Questions at the Phe30 Face of an Asgard FeoA-like Domain

What would a binder have to do with a phenylalanine that sits on a helix, close to a strand it can pair with? That residue is the most distinctive feature of the site on this target, a ferrous iron transporter FeoA-like domain-containing protein from the Asgard group. Every structure and every verdict on binding below comes from computation; nothing here has been measured at the bench.

The target's sequence: MKQLLLLIDIDENKIVLVKEISAGYKAQRFLADLGIHEGERIRVTKNDVGPVIVEVKGTRVAIGRGLAIKVKVLLEE
The starting minibinder's sequence: MLRLEAEVNGKDVVVEFDPEKNELTFTSTDKKKTYRVTREVPLFDDDDDDDDDDDANINRLEIIDDGISAKFAMDKDGNAVMAISPLSEEDQ

Here is the predicted structure of the unmutated complex.
């Protein structure tokens, strides 16, 4: 556990630990219902142009970049 | 326009959202369904929607078809999230 990063800055095929989501309450609830919440590990599968694509517990999720900049993570490699 | 592709249970699934038309398109194998996403189409038509004056402009949609669950949400600022997963078992 070293440095807090933004989800938008994570390279493809990296696993990160979600530490903080500074989005509004309803957005946090929606993300949490998908398994994206503080303390959850997610894999970034695509982060190129457009939304950040992640995989969590068998669910593939596209997160618009306006929300991805509000998700803080720790890189676990 | 937002686009999410996934392979679920051996099926290719694509979910696309066009923010100019407010249309969500679900494509699975040889099926294609288009839904309009508006402020007037709630994800759930029940009592839990009592905060109609607070962040009431968030649009949500859930599509369940062919053992596939597709979910979409967008807040008042146009920030969107889409998800594709295998349909959860309720029979646990």
């Amino acid at each position: 556990m070293k440095q807090l990063l933004l989800l938008i800055d994570i390279d493809e095929n990296k696993i990160v630990l979600v530490k903080e989501i500074s989005a509004g309450y309803k957005a946090q609830r929606f993300l949490a219902d998908l398994g994206i919440h503080e303390g959850e590990r997610i894999r970034v599968t695509k982060n190129d142009v457009g939304p950040v694509i992640v995989e969590v517990k068998g669910t593939r999720v596209a997160i618009g970049r306006g929300l991805a900049i509000k998700v803080k993570v720790l890189l676990e490699e | 326009m937002l686009r999410l592709e996934a392979e679920v249970n051996g099926k290719d699934v694509v979910v696309e959202f066009d923010p100019e038309k407010n249309e969500l398109t679900f494509t699975s194998t040889d099926k294609k369904k288009t839904y309009r996403v508006t402020r007037e189409v709630p994800l759930f038509d029940d009592d839990d929607d009592d905060d109609d004056d607070d962040d009431a402009n968030i649009n949500r949609l859930e599509i369940i078809d062919d053992g596939i669950s597709a979910k979409f949400a967008m807040d008042k600022d146009g920030n969107a999230v889409m998800a594709i997963s295998p349909l959860s078992e309720e029979d646990q």

The phenylalanine is the target's Phe30. Around it lie helix residues Lys26, Ala27, Leu31, Leu34, Gly66, Leu67 and Lys70, the strand from Thr59 to Ile63, and the loop residues Pro51, Gly58 and Gly64. How does the starting binder meet them? Its Arg60, Lys71, Ala73 and Val81 all pack on Phe30. Its strand 7 runs beside the target's strand, with backbone hydrogen bonds from binder Ala80, Met82 and Ile84 to target Gly64, Ala62 and Arg60. Its strand 1 adds Leu4, which covers target Ile53, Arg60, Val61 and Ala62. This design is the first incumbent, and each mutant below is compared with the incumbent of its moment.

1. What does a little more bulk do, with isoleucine in place of Val15 on strand 2, leucine in place of Ala73 on strand 6 and methionine in place of Ala80 on strand 7? The trio is predicted to be tolerated, with no real change, and the incumbent stays. Residue 15 has no steady contact with the target before or after. Leu73 still packs on target Phe30, as the alanine does, and Met80 keeps the backbone hydrogen bond to target Gly64. With the contacts unchanged, a neutral result is unsurprising.

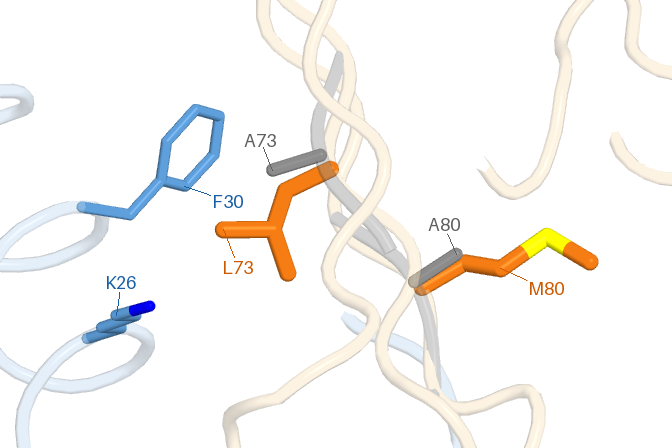
Methionine in place of Ala80 and leucine in place of Ala73, with the old side chains in gray, the new ones in orange and target residues Lys26 and Phe30 in blue. Throughout, dashed lines are the polar contacts of just the one model drawn; the text counts only contacts that most of the models share.

2. Can the same region take phenylalanine in place of Lys71, proline in place of Ala80 and serine in place of Ala83? This mutant is predicted to destabilize the complex severely, so the incumbent stays. In the incumbent, Lys71 packs on target Phe30, Ala80 pairs with Gly64 through its backbone, and Ala83 packs on target Leu34 and Val61. The mutant's model is too uncertain to show what replaces these contacts. Proline, which lacks the usual backbone N-H, is a plausible culprit at a pairing position, but three mutations arrive together.

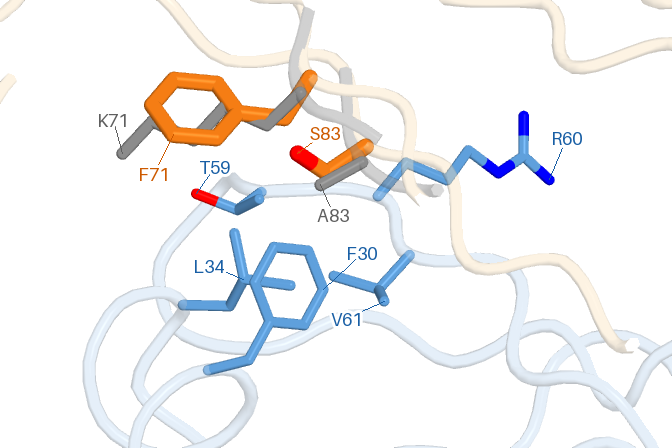
Serine in place of Ala83 and phenylalanine in place of Lys71, near target residues Phe30, Leu34, Thr59, Arg60 and Val61.

3. And if Ala80 is left alone, with only phenylalanine in place of Lys71 and serine in place of Ala83? The pair is still predicted to be very damaging, and the incumbent is kept. The proline is therefore not needed for a heavy loss. Again the model gives no trustworthy contacts for the new side chains. Serine is more polar than alanine, which may suit target Leu34 and Val61 poorly, but nothing here separates its effect from that of Phe71.

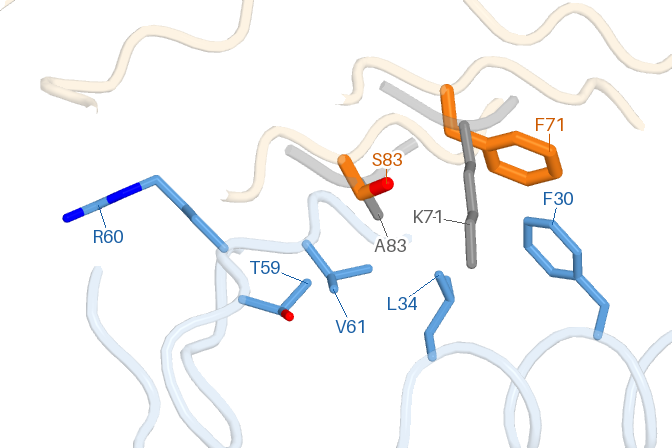
The pair of serine in place of Ala83 and phenylalanine in place of Lys71, with target residues Phe30, Leu34, Thr59, Arg60 and Val61.

4. What follows from arginine in place of Glu5 on strand 1, histidine in place of Ile84 and alanine in place of Pro86, both on strand 7? Binding is predicted to be far worse, and the incumbent holds. Before the change, Glu5 only grazes target Arg60, Ile84 bonds to that same residue backbone to backbone, and Pro86 lightly touches target Gly58. The mutant's pose cannot be relied on. One likely contributor is charge: Arg5 puts a positive group near the target's own arginine, where a negative one had been.

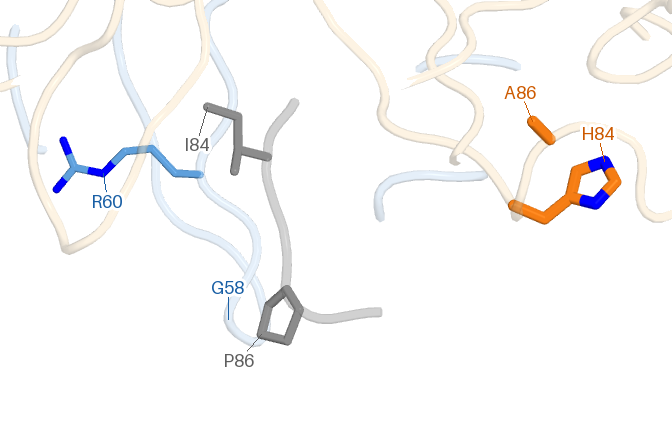
Histidine in place of Ile84 and alanine in place of Pro86, with the variant laid onto the earlier design's pose, beside target residues Gly58 and Arg60.

5. Does strand 1 tolerate glycine in place of Leu2 and lysine in place of Glu5, joined by tyrosine in place of Phe72 on strand 6? The mutant is expected to show reduced affinity, a plain loss, and the incumbent remains. Leu2 packs on target Pro51, and Gly2 leaves that contact empty, probably because glycine has no side chain to cover it. Lys5 gains a backbone hydrogen bond to target Arg60, yet this does not rescue the group. Tyr72 grazes Phe30 just as the phenylalanine does, while Met82, itself unedited, no longer packs on target Ala62.

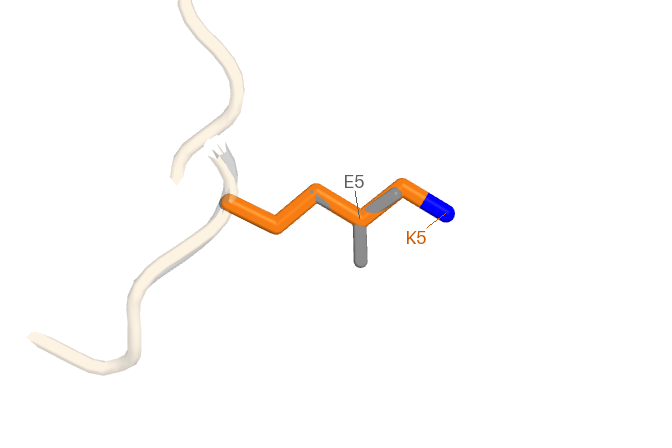
Lysine in place of Glu5, with no target residue close enough to be drawn.

6. What if position 2 instead receives a longer chain, methionine in place of Leu2, together with leucine in place of Ala73? This pair is predicted to stabilize the complex, and the mutant becomes the new incumbent, carrying Met2 and Leu73 forward. Where Leu2 meets only target Pro51, Met2 also reaches Ala62, Ile63 and Gly64. Leu73 keeps Phe30 and adds target Ala27. Val81 gains Ile63, while Met82 loses its packing on Ala62. Greater nonpolar coverage is a reasonable explanation, though the two mutations are not separated.

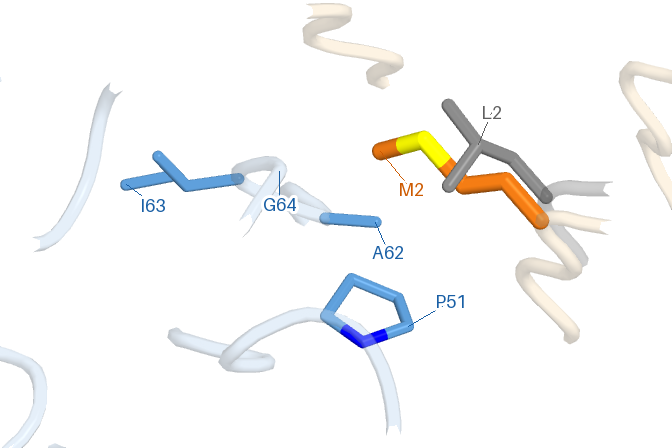
Methionine in place of Leu2, with target residues Pro51, Ala62, Ile63 and Gly64.

7. Would still more reach help, with arginine in place of Ala6, leucine in place of Asn79, phenylalanine in place of Ala80 and glutamine in place of Ser85? On the contrary, the set is expected to hurt badly, and the incumbent stands. Locally the contacts look richer: the Arg6 side chain hydrogen-bonds to the backbone of target Gly58, Leu79 adds Lys70 to its packing on Gly66 and Leu67, and Phe80 packs on Gly64. Gln85 still packs on Thr59. But Met2 loses Ala62 and Ile63, and binder Asp77 loses a salt bridge with target Lys70. The bulk of Phe80 may be crowding the region Met2 uses.

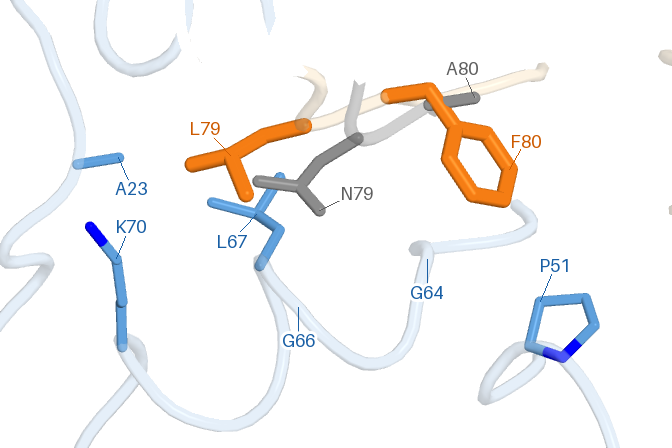
Phenylalanine in place of Ala80 and leucine in place of Asn79, around target residues Ala23, Pro51, Gly64, Gly66, Leu67 and Lys70.

8. How does strand 1 respond to tyrosine in place of Met2 and glutamate in place of Leu4? The double mutant is predicted to bind much worse, leaving the incumbent in place. Tyr2 keeps only a faint touch on target Gly64, giving up Pro51, Ala62 and Ile63. Glu4 forms a salt bridge with target Arg60 and still packs on Ala62, but abandons Ile53 and Val61. A charged side chain is probably a poor exchange for leucine against such nonpolar neighbors, even with a salt bridge in return.

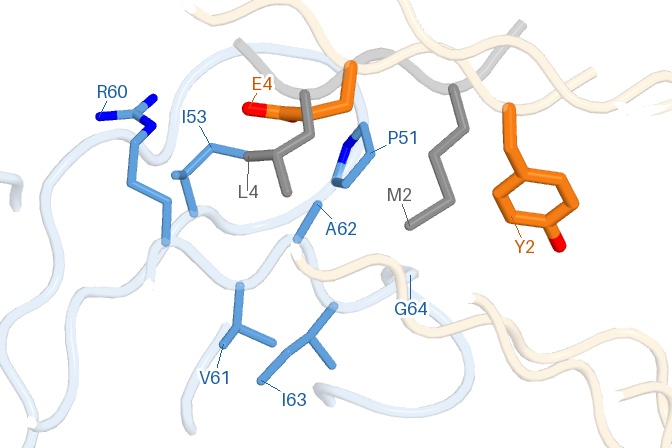
Glutamate in place of Leu4 and tyrosine in place of Met2, with target residues Pro51, Ile53, Arg60, Val61, Ala62, Ile63 and Gly64.

9. What comes of serine in place of Ala6, valine in place of Glu7, lysine in place of Asn9 and histidine in place of Asp65? The four together are predicted to be advantageous, and all enter the new incumbent. Ser6 packs on target Arg60 as the alanine does. Residues 7, 9 and 65 have no steady target contact before or after. Meanwhile Met2 loses Ile63 and Val81 loses Leu31. The contacts therefore do not explain the gain, and no single mutation can claim it.

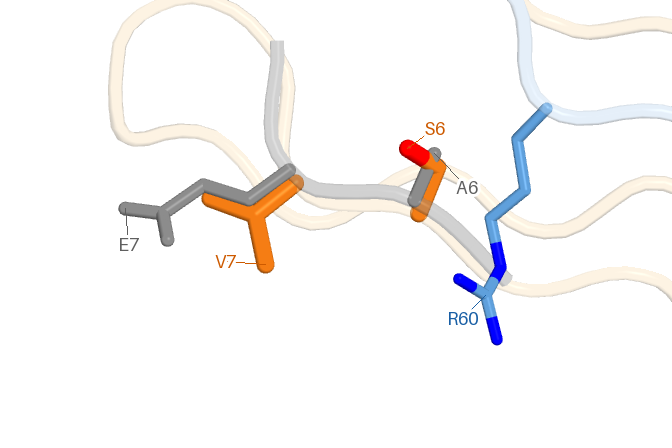
Serine in place of Ala6 and valine in place of Glu7, near target residue Arg60.

10. Can the new incumbent accept isoleucine in place of Val15, proline in place of Asp54 in a loop and arginine in place of Ser85 on strand 7? The combination is predicted to be neutral, so the incumbent is unchanged. Ile15 stays clear of the target. Asp54 only skims target Lys26, and Pro54 gives up even that. Arg85 continues to pack on Thr59, as the serine does. Little of the interface is disturbed, which fits the flat result.

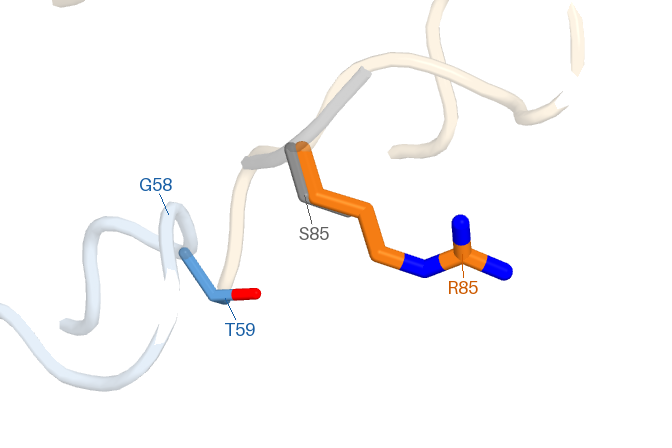
Arginine in place of Ser85, with target residues Gly58 and Thr59.

11. Do glutamate in place of Leu61, valine in place of Ile63, phenylalanine in place of Lys71 and serine in place of Ala80 work as a group? They are predicted to destabilize the complex by a wide margin, and the incumbent persists. Phe71 still packs on target Phe30, Ser80 retains its backbone bond to Gly64, and residues 61 and 63 never have a steady target contact. The losses lie elsewhere: binder Arg60's salt bridge with target Asp33, Leu73's packing on Ala27 and Asn79's on Gly66. Ile58 gains Lys26. These shifts do not single out a cause.

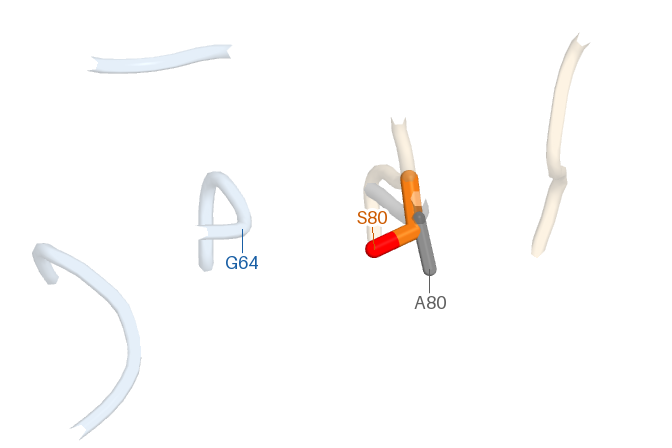
Serine in place of Ala80, beside target residue Gly64.

12. What do histidine in place of Leu4, arginine in place of Glu40 on strand 4 and valine in place of Ile84 bring? They are expected to reduce affinity greatly, and the incumbent stays. His4 retains only target Ala62 of Leu4's four partners. Arg40 loses the contact Glu40 has with target Lys26, plausibly because like charges repel. Val84 merely brushes Arg60, without the former backbone bond, and Glu5's backbone bond to that residue goes too. New packing by Ile58 on Lys26 and by Val81 on Leu31 does not compensate.

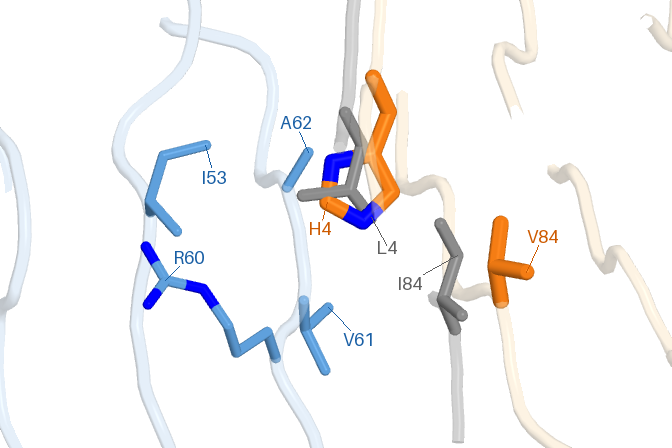
Histidine in place of Leu4 and valine in place of Ile84, with target residues Ile53, Arg60, Val61 and Ala62.

13. Is a gentler swap at position 4 safer, with isoleucine in place of Leu4, alongside tryptophan in place of Glu40, glutamate in place of Asp45 and methionine in place of Val81? The mutant is predicted to be strongly damaging, and the incumbent is retained. Ile4 holds Arg60, Val61 and Ala62 but loses Ile53. Trp40 loses Lys26, perhaps because it lacks glutamate's negative charge. Glu45 just touches target Gly24, and Met81 adds Leu31 to the partners Val81 has. Elsewhere Met2 drops Gly64, Leu73 drops Ala27 and Asn79 drops Leu67. Which mutation matters most stays open.

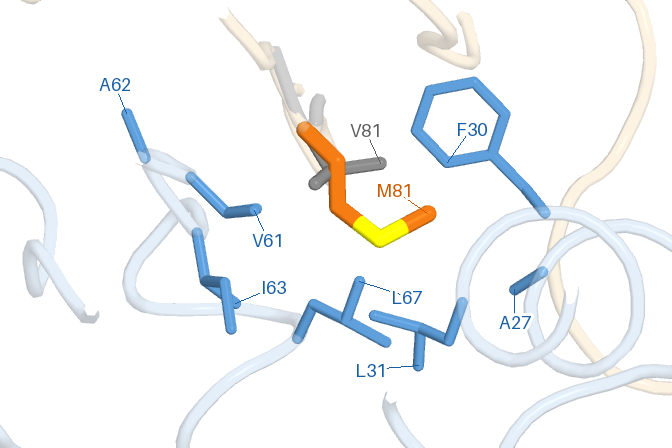
Methionine in place of Val81, around target residues Ala27, Phe30, Leu31, Val61, Ala62, Ile63 and Leu67.

14. What happens with asparagine in place of Met2, tyrosine in place of Phe72, valine in place of Ala80 and leucine in place of Ile84? The complex is predicted to bind worse, a plain drop, and the incumbent goes on. Asn2 barely meets Pro51 and loses Ala62 and Gly64; a short polar side chain is likely a weak substitute for methionine there. Val80 and Leu84 keep their backbone bonds, and Tyr72 still just grazes Phe30. Binder Arg60 loses both Phe30 and its salt bridge with target Asp33, while Val81 trades Ile63 for Leu31.

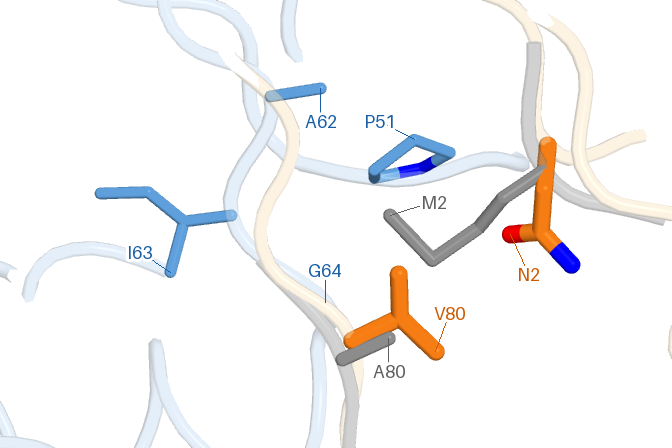
Valine in place of Ala80 and asparagine in place of Met2, with target residues Pro51, Ala62, Ile63 and Gly64.

15. Could isoleucine in place of Lys71, phenylalanine in place of Ala80 and leucine in place of Ile84 offer a greasier surface to advantage? The trio is predicted to be heavily destabilizing, and the incumbent survives. Ile71 still packs on Phe30, and both backbone pairings at 80 and 84 persist. Phe80 gains packing on Pro51 and Gly64, but Met2 loses Ala62 and Gly64, and Arg60 loses Phe30. The large ring at 80 may be displacing Met2 from ground they would have to share.

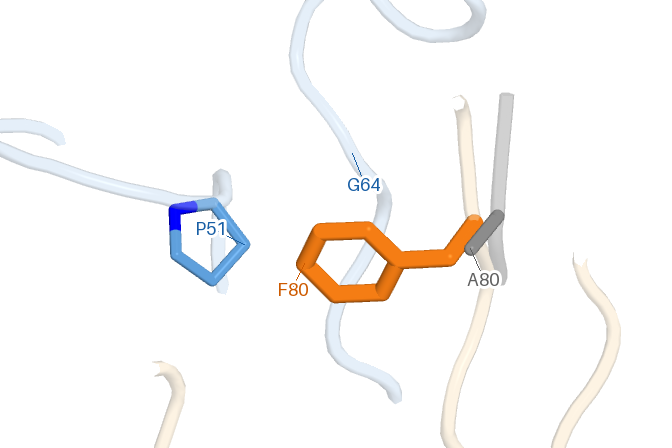
Phenylalanine in place of Ala80, with target residues Pro51 and Gly64.

16. And isoleucine in place of Val15, isoleucine in place of Ser28 on strand 3 and valine in place of Ile58 in a loop? This mutant is expected to enhance affinity, and its three mutations pass into the new incumbent. Val58 now packs on target Lys26, where Ile58 has no steady contact. Residues 15 and 28 stay away from the target throughout. There are costs, since Met2 loses Gly64 and Arg60 loses its salt bridge with Asp33. The new touch on Lys26 may contribute, but the trio is not dissected.

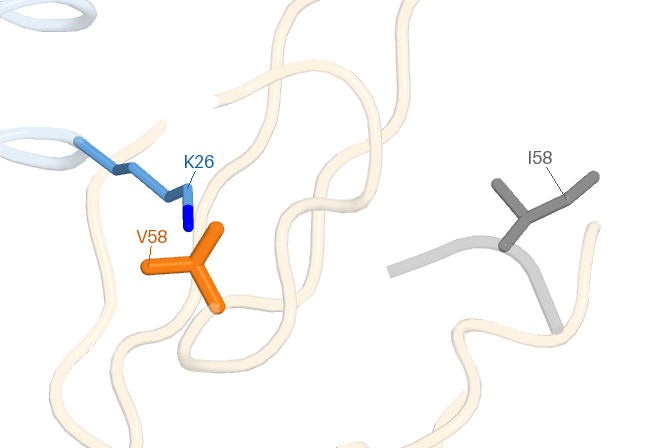
Valine in place of Ile58, with the old binder laid onto the new pose, near target residue Lys26.

17. Does the incumbent gain from leucine in place of Asp52, phenylalanine in place of Leu73, glutamate in place of Asn79 and phenylalanine in place of Met82? The mutant is predicted to bind worse, and the incumbent stays. Phe73 adds Lys26 to Ala27 and Phe30, and the Glu79 side chain hydrogen-bonds to the backbone of target Gly66. Phe82 keeps its backbone bond to Ala62, and Leu52 finds no steady contact. Against this, Val81 gives up Leu67 for Leu31, and Ala83 loses Val61. Two added rings may strain the packing, but the contacts do not settle it.

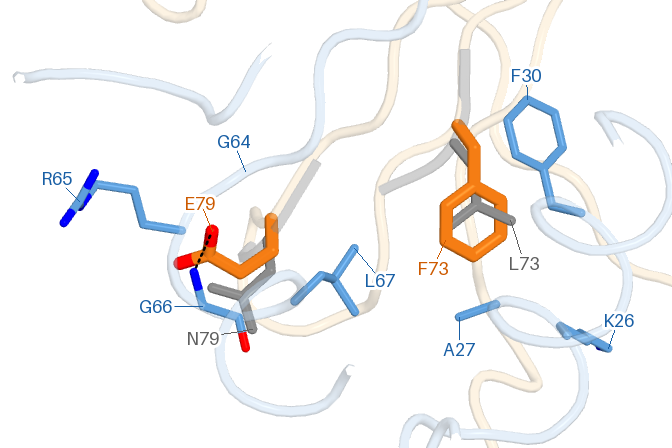
Glutamate in place of Asn79 and phenylalanine in place of Leu73, around target residues Lys26, Ala27, Phe30, Gly64, Arg65, Gly66 and Leu67.

18. Is there room for leucine in place of Ala83, paired with glutamate in place of Asp77 in a loop? The pair is predicted to be severely damaging, and the incumbent remains. Glu77 gains a salt bridge with target Lys70. Leu83, however, leaves Leu34 and Val61 and packs on Thr59 instead, perhaps because it is too large for the place alanine occupies. Val58 loses Lys26, Leu73 loses Ala27 and Ser85 loses Thr59.

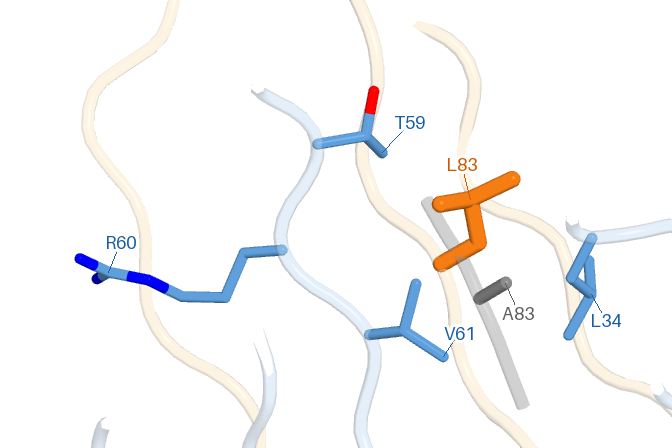
Leucine in place of Ala83, with target residues Leu34, Thr59, Arg60 and Val61.

19. What do valine in place of Glu5, leucine in place of Val58 and lysine in place of Ile84 do? Together they are predicted to be gravely destabilizing, and the incumbent is not displaced. It has Glu5 and Ile84 both bonded through their backbones to target Arg60, and Val58 packed on Lys26. The mutant's pose is too uncertain to say what survives. Removing a negative charge and adding a positive one near Arg60 is a plausible liability.

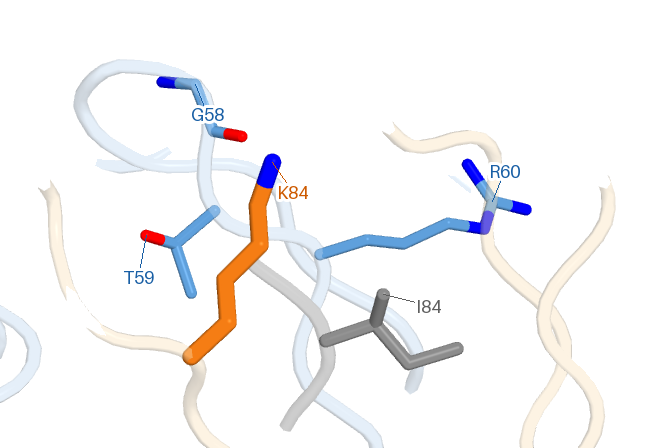
Lysine in place of Ile84, with the variant laid onto the earlier design's pose, near target residues Gly58, Thr59 and Arg60.

Which design stands at the end? It is the incumbent from the sixteenth mutant, with Met2, Ser6, Val7, Lys9, Ile15, Ile28, Val58, His65 and Leu73, and it is predicted to bind far better than the start.

The final design's sequence: MMRLESVVKGKDVVIEFDPEKNELTFTITDKKKTYRVTREVPLFDDDDDDDDDDDANVNRLEIIHDGISAKFLMDKDGNAVMAISPLSEEDQ

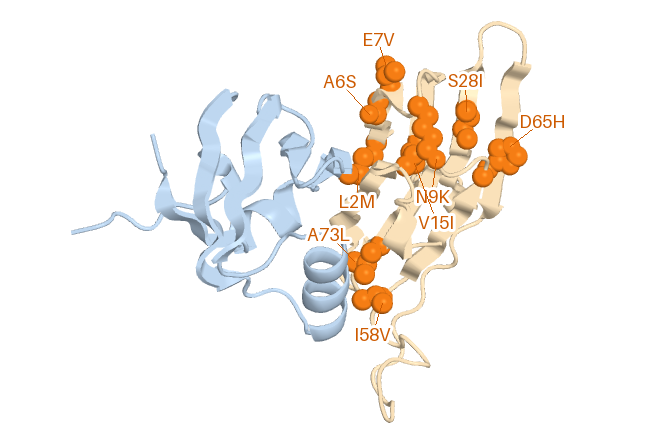
The whole final complex, with the target in pale blue, the binder in pale orange and the side chains that differ from the start as orange spheres.

What, then, does this target want from a binder? The predictions favor a flexible nonpolar side chain at position 2, where methionine covers target Pro51 and Ala62; glycine, tyrosine and asparagine all appear in losing groups. They favor leucine at position 4, against Ile53, Arg60, Val61 and Ala62, since glutamate, histidine and isoleucine each come with large losses. Glutamate suits position 5, beside target Arg60, better than the groups carrying arginine, lysine or valine there.

And around Phe30? Leucine at 73, lysine at 71, valine at 81 and arginine at 60 form the favored set. Phenylalanine or isoleucine at 71 appears only in heavily losing mutants, though never alone. On strand 7, the backbone pairing of residues 80, 82 and 84 with target Gly64, Ala62 and Arg60 is worth protecting, but keeping it is not enough. Alanine is the safest choice at 80: methionine is tolerated in one group, while proline, phenylalanine, serine and valine all sit in losing ones. Alanine is also favored at 83, facing Leu34 and Val61, where neither serine nor leucine succeeds in company. Isoleucine is favored at 84, and asparagine at 79 beside Gly66 and Leu67.

What is best avoided? The predictions advise against large rings at 80, added positive charge near target Arg60 from positions 5 and 84, and loss of the glutamate at 40 near Lys26. Position 85 seems more forgiving, since arginine is tolerated there. Because nearly every mutant mixes several mutations, these are leanings to test one change at a time, not settled rules.